Sixteen Variants of a Helical Minibinder Against a Bacterial Response Regulator

The target is a response regulator with CheY-like receiver, AAA-type ATPase and DNA-binding domains, from Bacteria; the sequence shown may be one domain of it.

Target sequence: MAKRILIIDDDASARRAFQTALRSQGYEILEADNGATGSQMAIEKDVDLVYLDLRMPSIDGVETLRRIRAVKDDLVVYIVTVFQREFFDELVTARGEGLSFELLRKPLASDQLIAITADILSVDNTGDTRWC

Starting binder, the first incumbent: MPDFFYETAEEFKDEFESEAEFELFFQMFKNNFRKIYLKYNKGEMKEKIKEFFKKEFKKALEKLKKGEEFDENFEELFEREYLQ

Predicted starting complex, target first:
Amino acid sequence: MAKRILIIDDDASARRAFQTALRSQGYEILEADNGATGSQMAIEKDVDLVYLDLRMPSIDGVETLRRIRAVKDDLVVYIVTVFQREFFDELVTARGEGLSFELLRKPLASDQLIAITADILSVDNTGDTRWC
Amino acid sequence: MPDFFYETAEEFKDEFESEAEFELFFQMFKNNFRKIYLKYNKGEMKEKIKEFFKKEFKKALEKLKKGEEFDENFEELFEREYLQ
């Protein structure tokens, strides 16, 4: 079965960048352009990895994550955001609330995204837990 | 395996406002460093990776303190500095 990756980002150009990088790698790519649809897809579908943008209108990335975590505490979620103090402080607060997630800084070159994604999804039962 | 990364980062732990801040920053930095580790962590390059990690971690921490962005491509920087 192909691994399924959900991209949650309101910016079509950002979603296209993920698709362009990852399509040729044999993954099934699912997309949502908002947090409400994205969280619902993450909960209802059998998804192996979520890439989640922090800044989205209405329901932002933290609220999207909160909705996902209300149902799924073991789904792998990577928040992907620019490095700015205010965004980082918001994520520290979210971690303090008990929300689990991984964090990646933008920008990501295609080859970096490919390598990171392959490592995340190819690792099932490894001693290298600090990378997942 | 990557315990030297955490041990190195811990040298700077007191420069963070909280343990939660440190842990999240370390996680972010490590995740973006992942490709260098996977590609080059072998032989004599292991020590160069440690040196590069410490230098770049400190630089990124200084930017965090100043509220500045950092957008460096770590693989390109590593290759330019250590493979030239």

Nothing here was measured in a laboratory: the structures are modelled, and each effect was called from a structure prediction model's own judgement of the interface.

The first variant carried the mutations Ala20Glu and Arg34Ser, both on the binder's second helix. Together they appeared inconsequential for predicted binding, and the incumbent stayed. Residue 20 made only slight contact with the target, near Val92, before and after. Arg34 had formed a salt bridge with the target's Asp119 and lain against Ile116 and Trp131; Ser34 instead hydrogen-bonded to Arg130. That new bond may have partly made up for the lost charge pair.

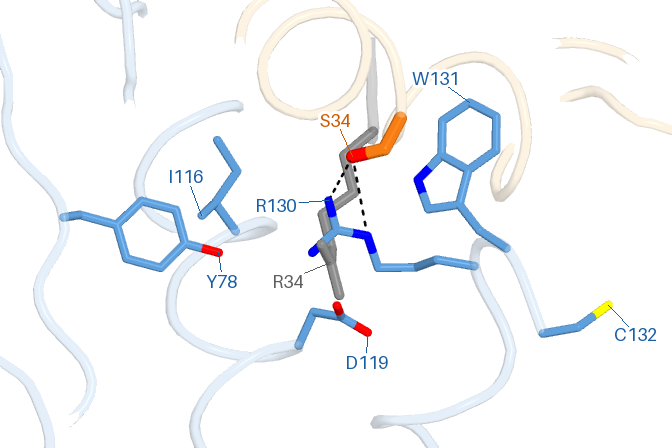
Binder mutation Arg34Ser, with the old side chain in gray, the new one in orange and target residues including Asp119, Arg130 and Trp131 in blue. The close-ups each come from a single predicted structure, whose polar contacts are dashed; a bond that most other predictions lack is treated as absent in the text.

Next came Phe26Glu on helix 2 with Asp71Glu in a loop. The pair seemed to hurt predicted binding, so neither mutation was kept. Residue 26 had no steady target contact in either form, and residue 71 stayed at the edge of Arg105 and Pro107. The losses lay elsewhere: binder Phe5 and Lys30 left the target's Trp131, and Glu17 lost its salt bridge with Arg85. The contacts do not show which mutation was responsible.

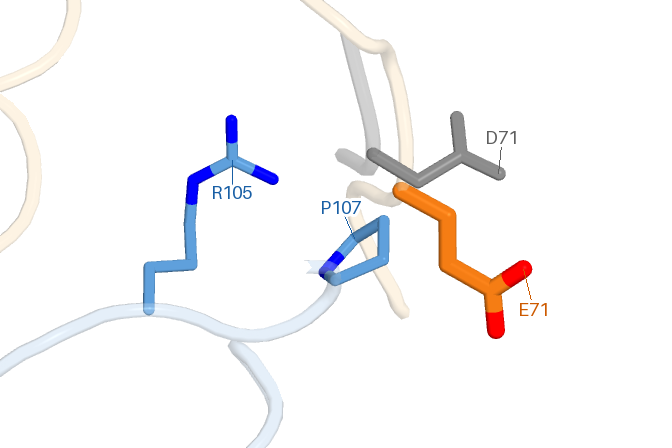
Binder mutation Asp71Glu beside the target's Arg105 and Pro107.

Tyr6Asp, on the first helix, was then combined with Gln27His on the second. The change was predicted to render the binder neither more nor less potent, and the incumbent remained. Residue 6 had no steady contact with the target. Gln27 had hydrogen-bonded to the target's Arg95 and Glu102, whereas His27 only grazed Glu102, Leu103 and Cys132. Those polar bonds may therefore contribute little.

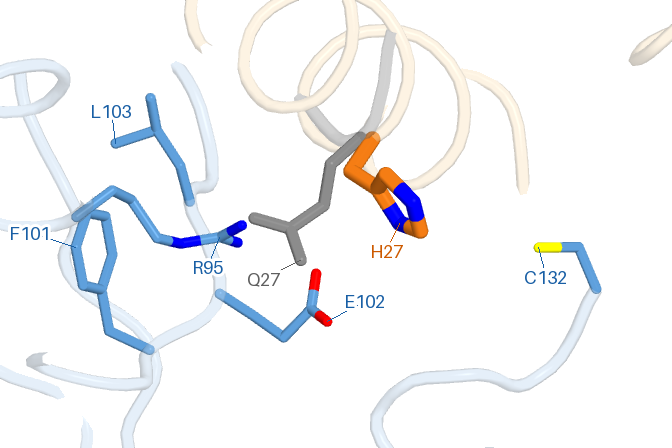
Binder mutation Gln27His near the target's Arg95, Glu102 and Leu103.

The following variant joined Met28Arg and Leu38Phe, both on helix 2. The predicted verdict was detrimental, by a large margin, and both were dropped. In the incumbent, Met28 lay against the target's Phe83, Leu103 and Arg105, and Leu38 against Asp119. The model did not place the variant reliably, so its new contacts cannot be read. One plausible cause is that Arg28 would bring a positive charge towards Arg105, but Leu38Phe may share the blame.

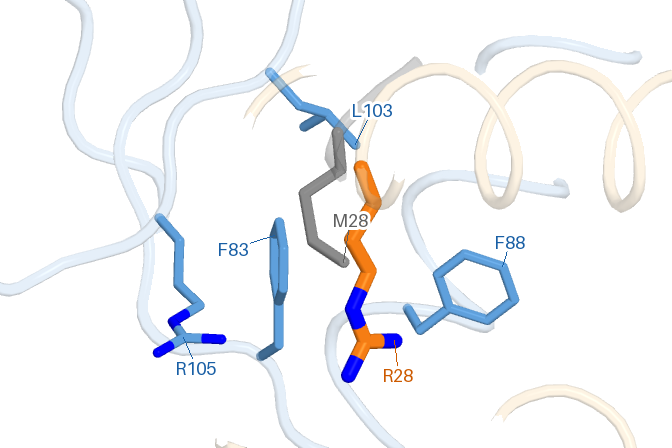
Binder mutation Met28Arg in the region of the target's Phe83, Leu103 and Arg105.

For Leu24Tyr with Phe26Asn, again on helix 2, the predicted effect was strongly unfavorable for binding, and the incumbent stood. Leu24 had sat among the target's Phe88, Leu91, Val92, Phe101 and Leu103, while Phe26 touched nothing on the target steadily. Here too the modelled placement was unreliable. Tyrosine is larger than leucine and carries a polar hydroxyl, which may suit this nonpolar group poorly, though the part played by Asn26 is unknown.

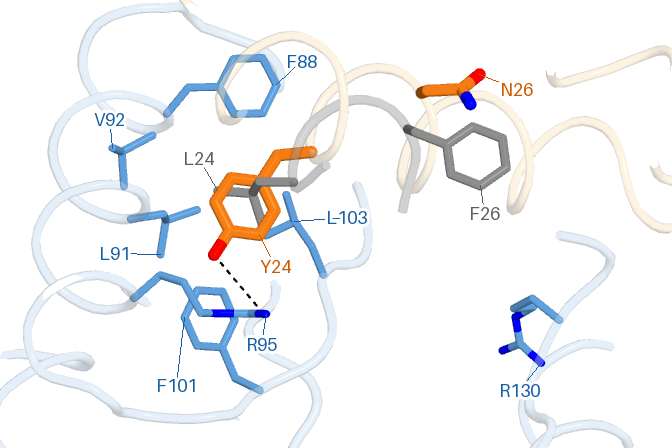
Binder mutations Leu24Tyr and Phe26Asn near target residues including Phe88, Leu91, Val92 and Phe101.

Gln27Lys and Arg34Gln were tried together on helix 2. The resulting interface was plausibly less stable, by prediction, and the variant was set aside. Lys27 formed a salt bridge with the target's Glu102 but came close to the like charge of Arg95. Gln34 kept a hydrogen bond to Asp119 yet gave up the salt bridge and the contacts with Ile116 and Trp131. Either the repulsion at 27 or the losses at 34 could account for the result.

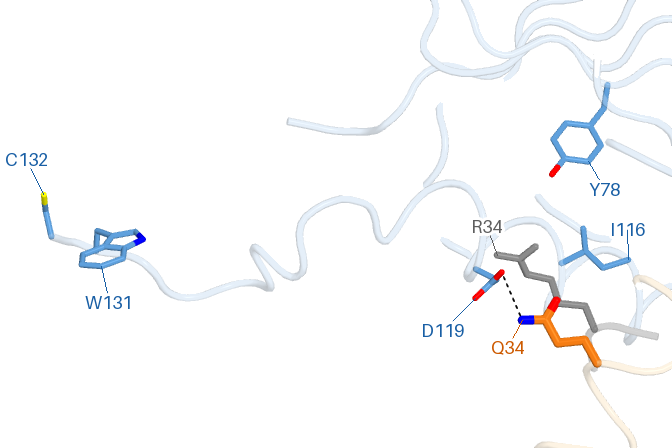
Binder mutation Arg34Gln near the target's Ile116, Asp119 and Trp131.

Gln27Met, on helix 2, was paired with Glu69Val, in a loop. The pair appeared beneficial to predicted binding and became the new incumbent. Met27 gave up the hydrogen bonds to the target's Arg95 and Glu102 but rested against Glu102 and Leu103. Val69 lost Glu69's hydrogen bond to Gln84 and made only light contact with Phe83. A nonpolar side chain beside Leu103 may be worth more than the polar bonds it replaced, although Val69 could also have helped.

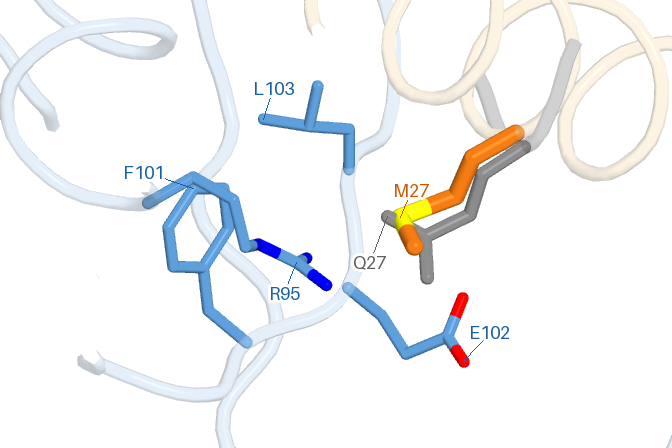
Binder mutation Gln27Met near the target's Arg95, Glu102 and Leu103.

On that background, Met1Gly at the binder's start was joined to Lys35Ala on helix 2. The pair seemed to help predicted binding, and both mutations were carried forward. Lys35 had made a salt bridge with the target's Asp111 and lain against Gln112 and Ala115; Ala35 kept only Gln112. Gly1 lightly touched Arg130, where Met1 had no steady contact. Binder Leu38 now also reached Ala115. The contacts do not clearly explain the gain, but they suggest that the Asp111 salt bridge was dispensable.

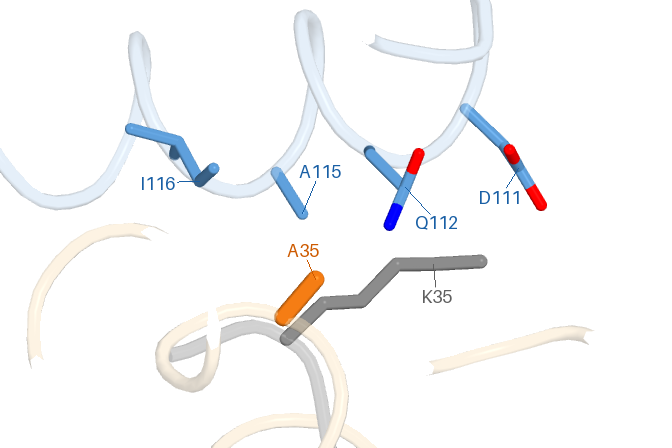
Binder mutation Lys35Ala near the target's Asp111, Gln112 and Ala115.

Ala20Ser on helix 2 and Glu68Ala in a loop formed the next variant. It was predicted to be neither more nor less potent than the incumbent, which was retained. Residue 20 still only brushed the target's Val92, and residue 68 still only brushed Phe83. With both positions at the margin of the interface, such small changes probably had little to act on.

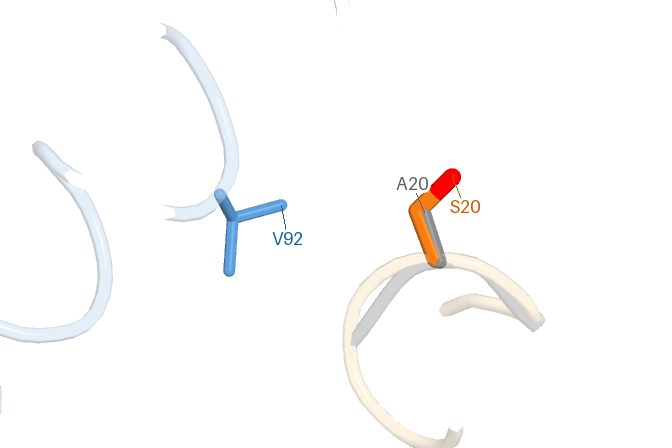
Binder mutation Ala20Ser beside the target's Val92.

Leu38Asn, on helix 2, was then tested with Asp71Met, in the loop near Arg105. The predicted verdict was detrimental, and by a wide margin, so the incumbent held. Leu38 had lain against the target's Ala115 and Asp119, but Asn38 made only faint contact with them. Met71 stayed peripheral, near Val82, Arg105 and Pro107. Swapping a nonpolar side chain for a polar one beside Ala115 is a likely contributor, though Met71 cannot be cleared.

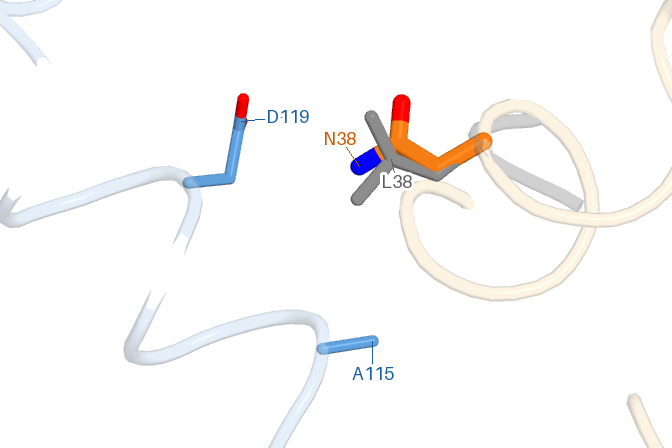
Binder mutation Leu38Asn near the target's Ala115 and Asp119.

Lys30Glu on helix 2 came with Phe74Trp on the fourth helix. The predicted effect was unfavorable for binding, and neither was kept. Lys30 had rested against the target's Trp131; Glu30 scarcely met Trp131 and Cys132. Trp74, by contrast, gained fuller contact with Arg105 than Phe74 had. The loss at Trp131 may have outweighed that gain, but the two mutations were not separated.

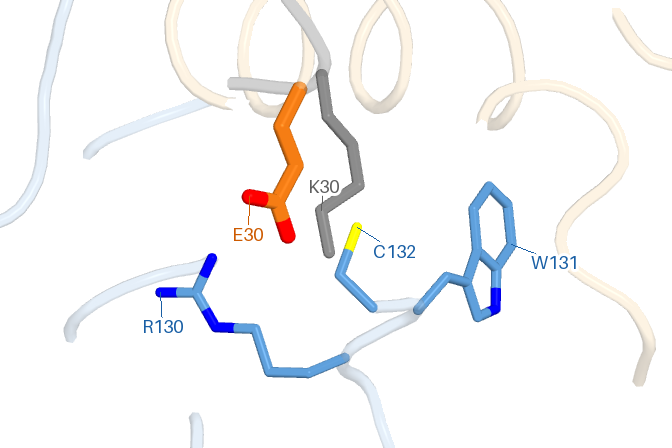
Binder mutation Lys30Glu near the target's Arg130, Trp131 and Cys132.

Glu17Tyr, in a loop, and Glu21Ile, on helix 2, left an interface plausibly as stable as before, by prediction, and the incumbent stayed. Both glutamates had formed salt bridges with the target's Arg85, and Glu21 also sat near the like charge of Asp89. Tyr17 only skimmed Arg85, while Ile21 lay against Phe88 and Val92. The added nonpolar contact may have balanced the lost charge pairs.

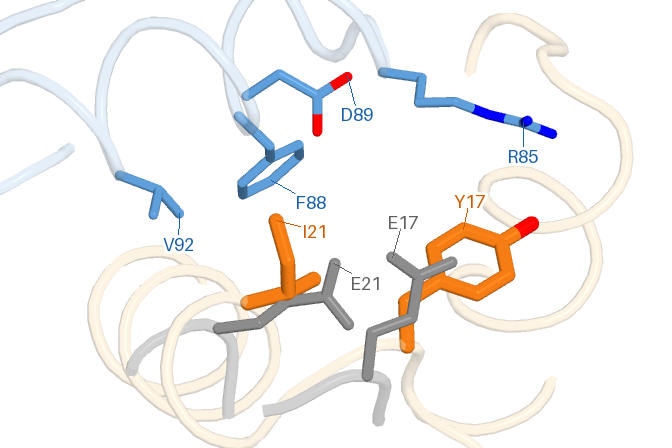
Binder mutations Glu17Tyr and Glu21Ile near the target's Arg85, Phe88, Asp89 and Val92.

Asp71Glu returned, this time with Phe74Thr on helix 4. The combination appeared beneficial to predicted binding and became the incumbent. Glu71 remained at the fringe of the target's Arg105, Lys106 and Pro107, much as Asp71 had. Thr74 formed a hydrogen bond to Arg105, which Phe74 had only grazed. Binder Asn31 also gained a hydrogen bond to Trp131, while Glu17 lost its salt bridge with Arg85. A polar partner for Arg105 may explain the gain, though Glu71 could have contributed.

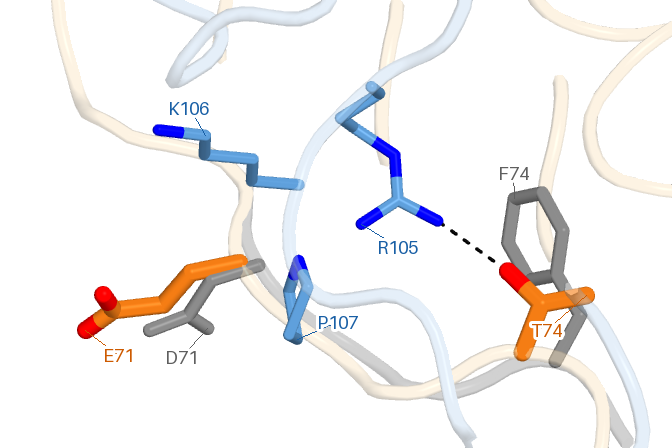
Binder mutations Asp71Glu and Phe74Thr near the target's Arg105, Lys106 and Pro107.

Glu17Tyr was tried again, now with Thr74Tyr. The pair seemed to hurt predicted binding, and the incumbent was kept. Residue 17 only skirted the target's Arg85 in both forms. Tyr74 lost the hydrogen bond to Arg105 and kept just a slight contact, and Glu75 lost its hydrogen bond to the backbone of Gln112. Losing these polar bonds is a plausible reason for the decline.

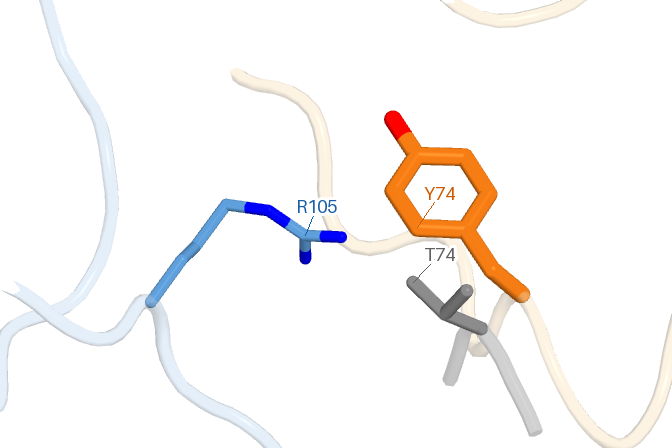
Binder mutation Thr74Tyr beside the target's Arg105.

Arg34Glu on helix 2 was combined with Leu64Phe on the third helix. By prediction this rendered the binder much less potent, and the incumbent stayed. Phe64 kept all of Leu64's contacts with the target's Phe83, Arg85 and Phe88. Glu34 still met Ile116 and Trp131, but it replaced the salt bridge to Asp119 with a like charge, and the whole pose shifted. Repulsion from Asp119 is the likeliest reason, though Phe64 was not tested alone.

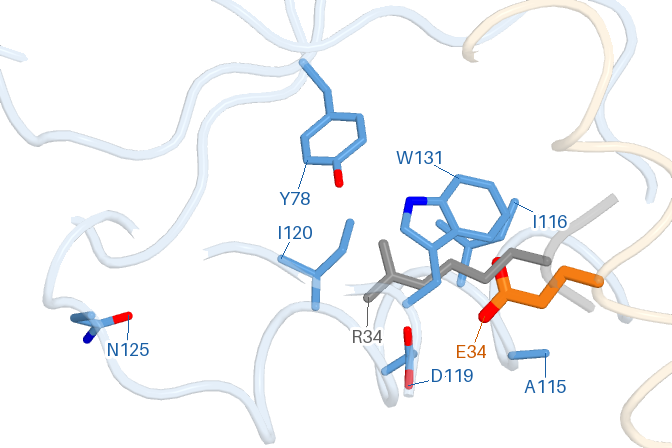
Binder mutation Arg34Glu near target residues including Ile116, Asp119 and Trp131.

The last variant held Leu24Ile on helix 2 and Phe70Glu in a loop. Its predicted verdict was detrimental, and the incumbent was retained. Ile24 kept every target contact of Leu24 and added Arg95. Glu70 still lay against Phe83 and Arg105 and kept its backbone bond to Phe83. Elsewhere, Met28 lost Arg105 and Asn31 lost Leu104. A charged side chain may suit Phe83 less well than an aromatic one, but the contacts leave the cause uncertain.

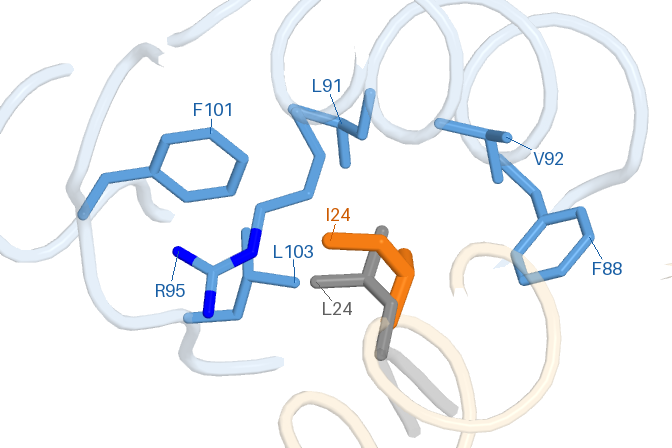
Binder mutation Leu24Ile near target residues including Phe88, Leu91, Val92 and Phe101.

The best design overall was therefore the variant that added Asp71Glu and Phe74Thr to Gln27Met, Glu69Val, Met1Gly and Lys35Ala. It was predicted to be far better than the starting binder, with a confidently modelled interface.

Final binder: GPDFFYETAEEFKDEFESEAEFELFFMMFKNNFRAIYLKYNKGEMKEKIKEFFKKEFKKALEKLKKGEVFEENTEELFEREYLQ

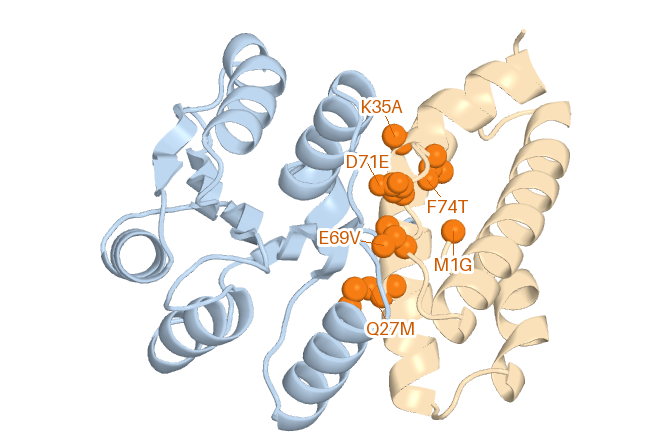
The whole final complex, with the target in pale blue, the binder in pale orange and the side chains that differ from the start as orange spheres.

Taken together, the predictions favor a binder whose second helix carries most of the interface. Position 24 wants leucine among the target's Phe88, Leu91, Val92, Phe101 and Leu103; variants with tyrosine or isoleucine there fell back, though each had a partner mutation. Methionine is favored at 28, near Phe83 and Leu103, and leucine at 38, near Ala115 and Asp119, with the same caution. At 27, methionine beside Leu103 did better in its pair than histidine or lysine did in theirs.

Charge matters most clearly around Asp119. Arginine at 34 is favored; serine was tolerated, glutamine came with a loss, and glutamate, which repels Asp119, came with a large one. Lysine at 30 is the better choice against Trp131, and a small polar threonine at 74 suits Arg105 better than the bulky aromatics tried there. Not every salt bridge is needed: those to Asp111 and Arg85 could be lost without a predicted penalty. Positions 20 and 68 appear permissive. Position 26 is better left as phenylalanine despite lacking target contact, since both variants that changed it declined. Position 71 remains unsettled, because glutamate there appeared once in a losing pair and once in a winning one. What to avoid, on these predictions, is placing a like charge against Asp119 or Arg95, or a polar side chain where leucine meets the target's nonpolar residues.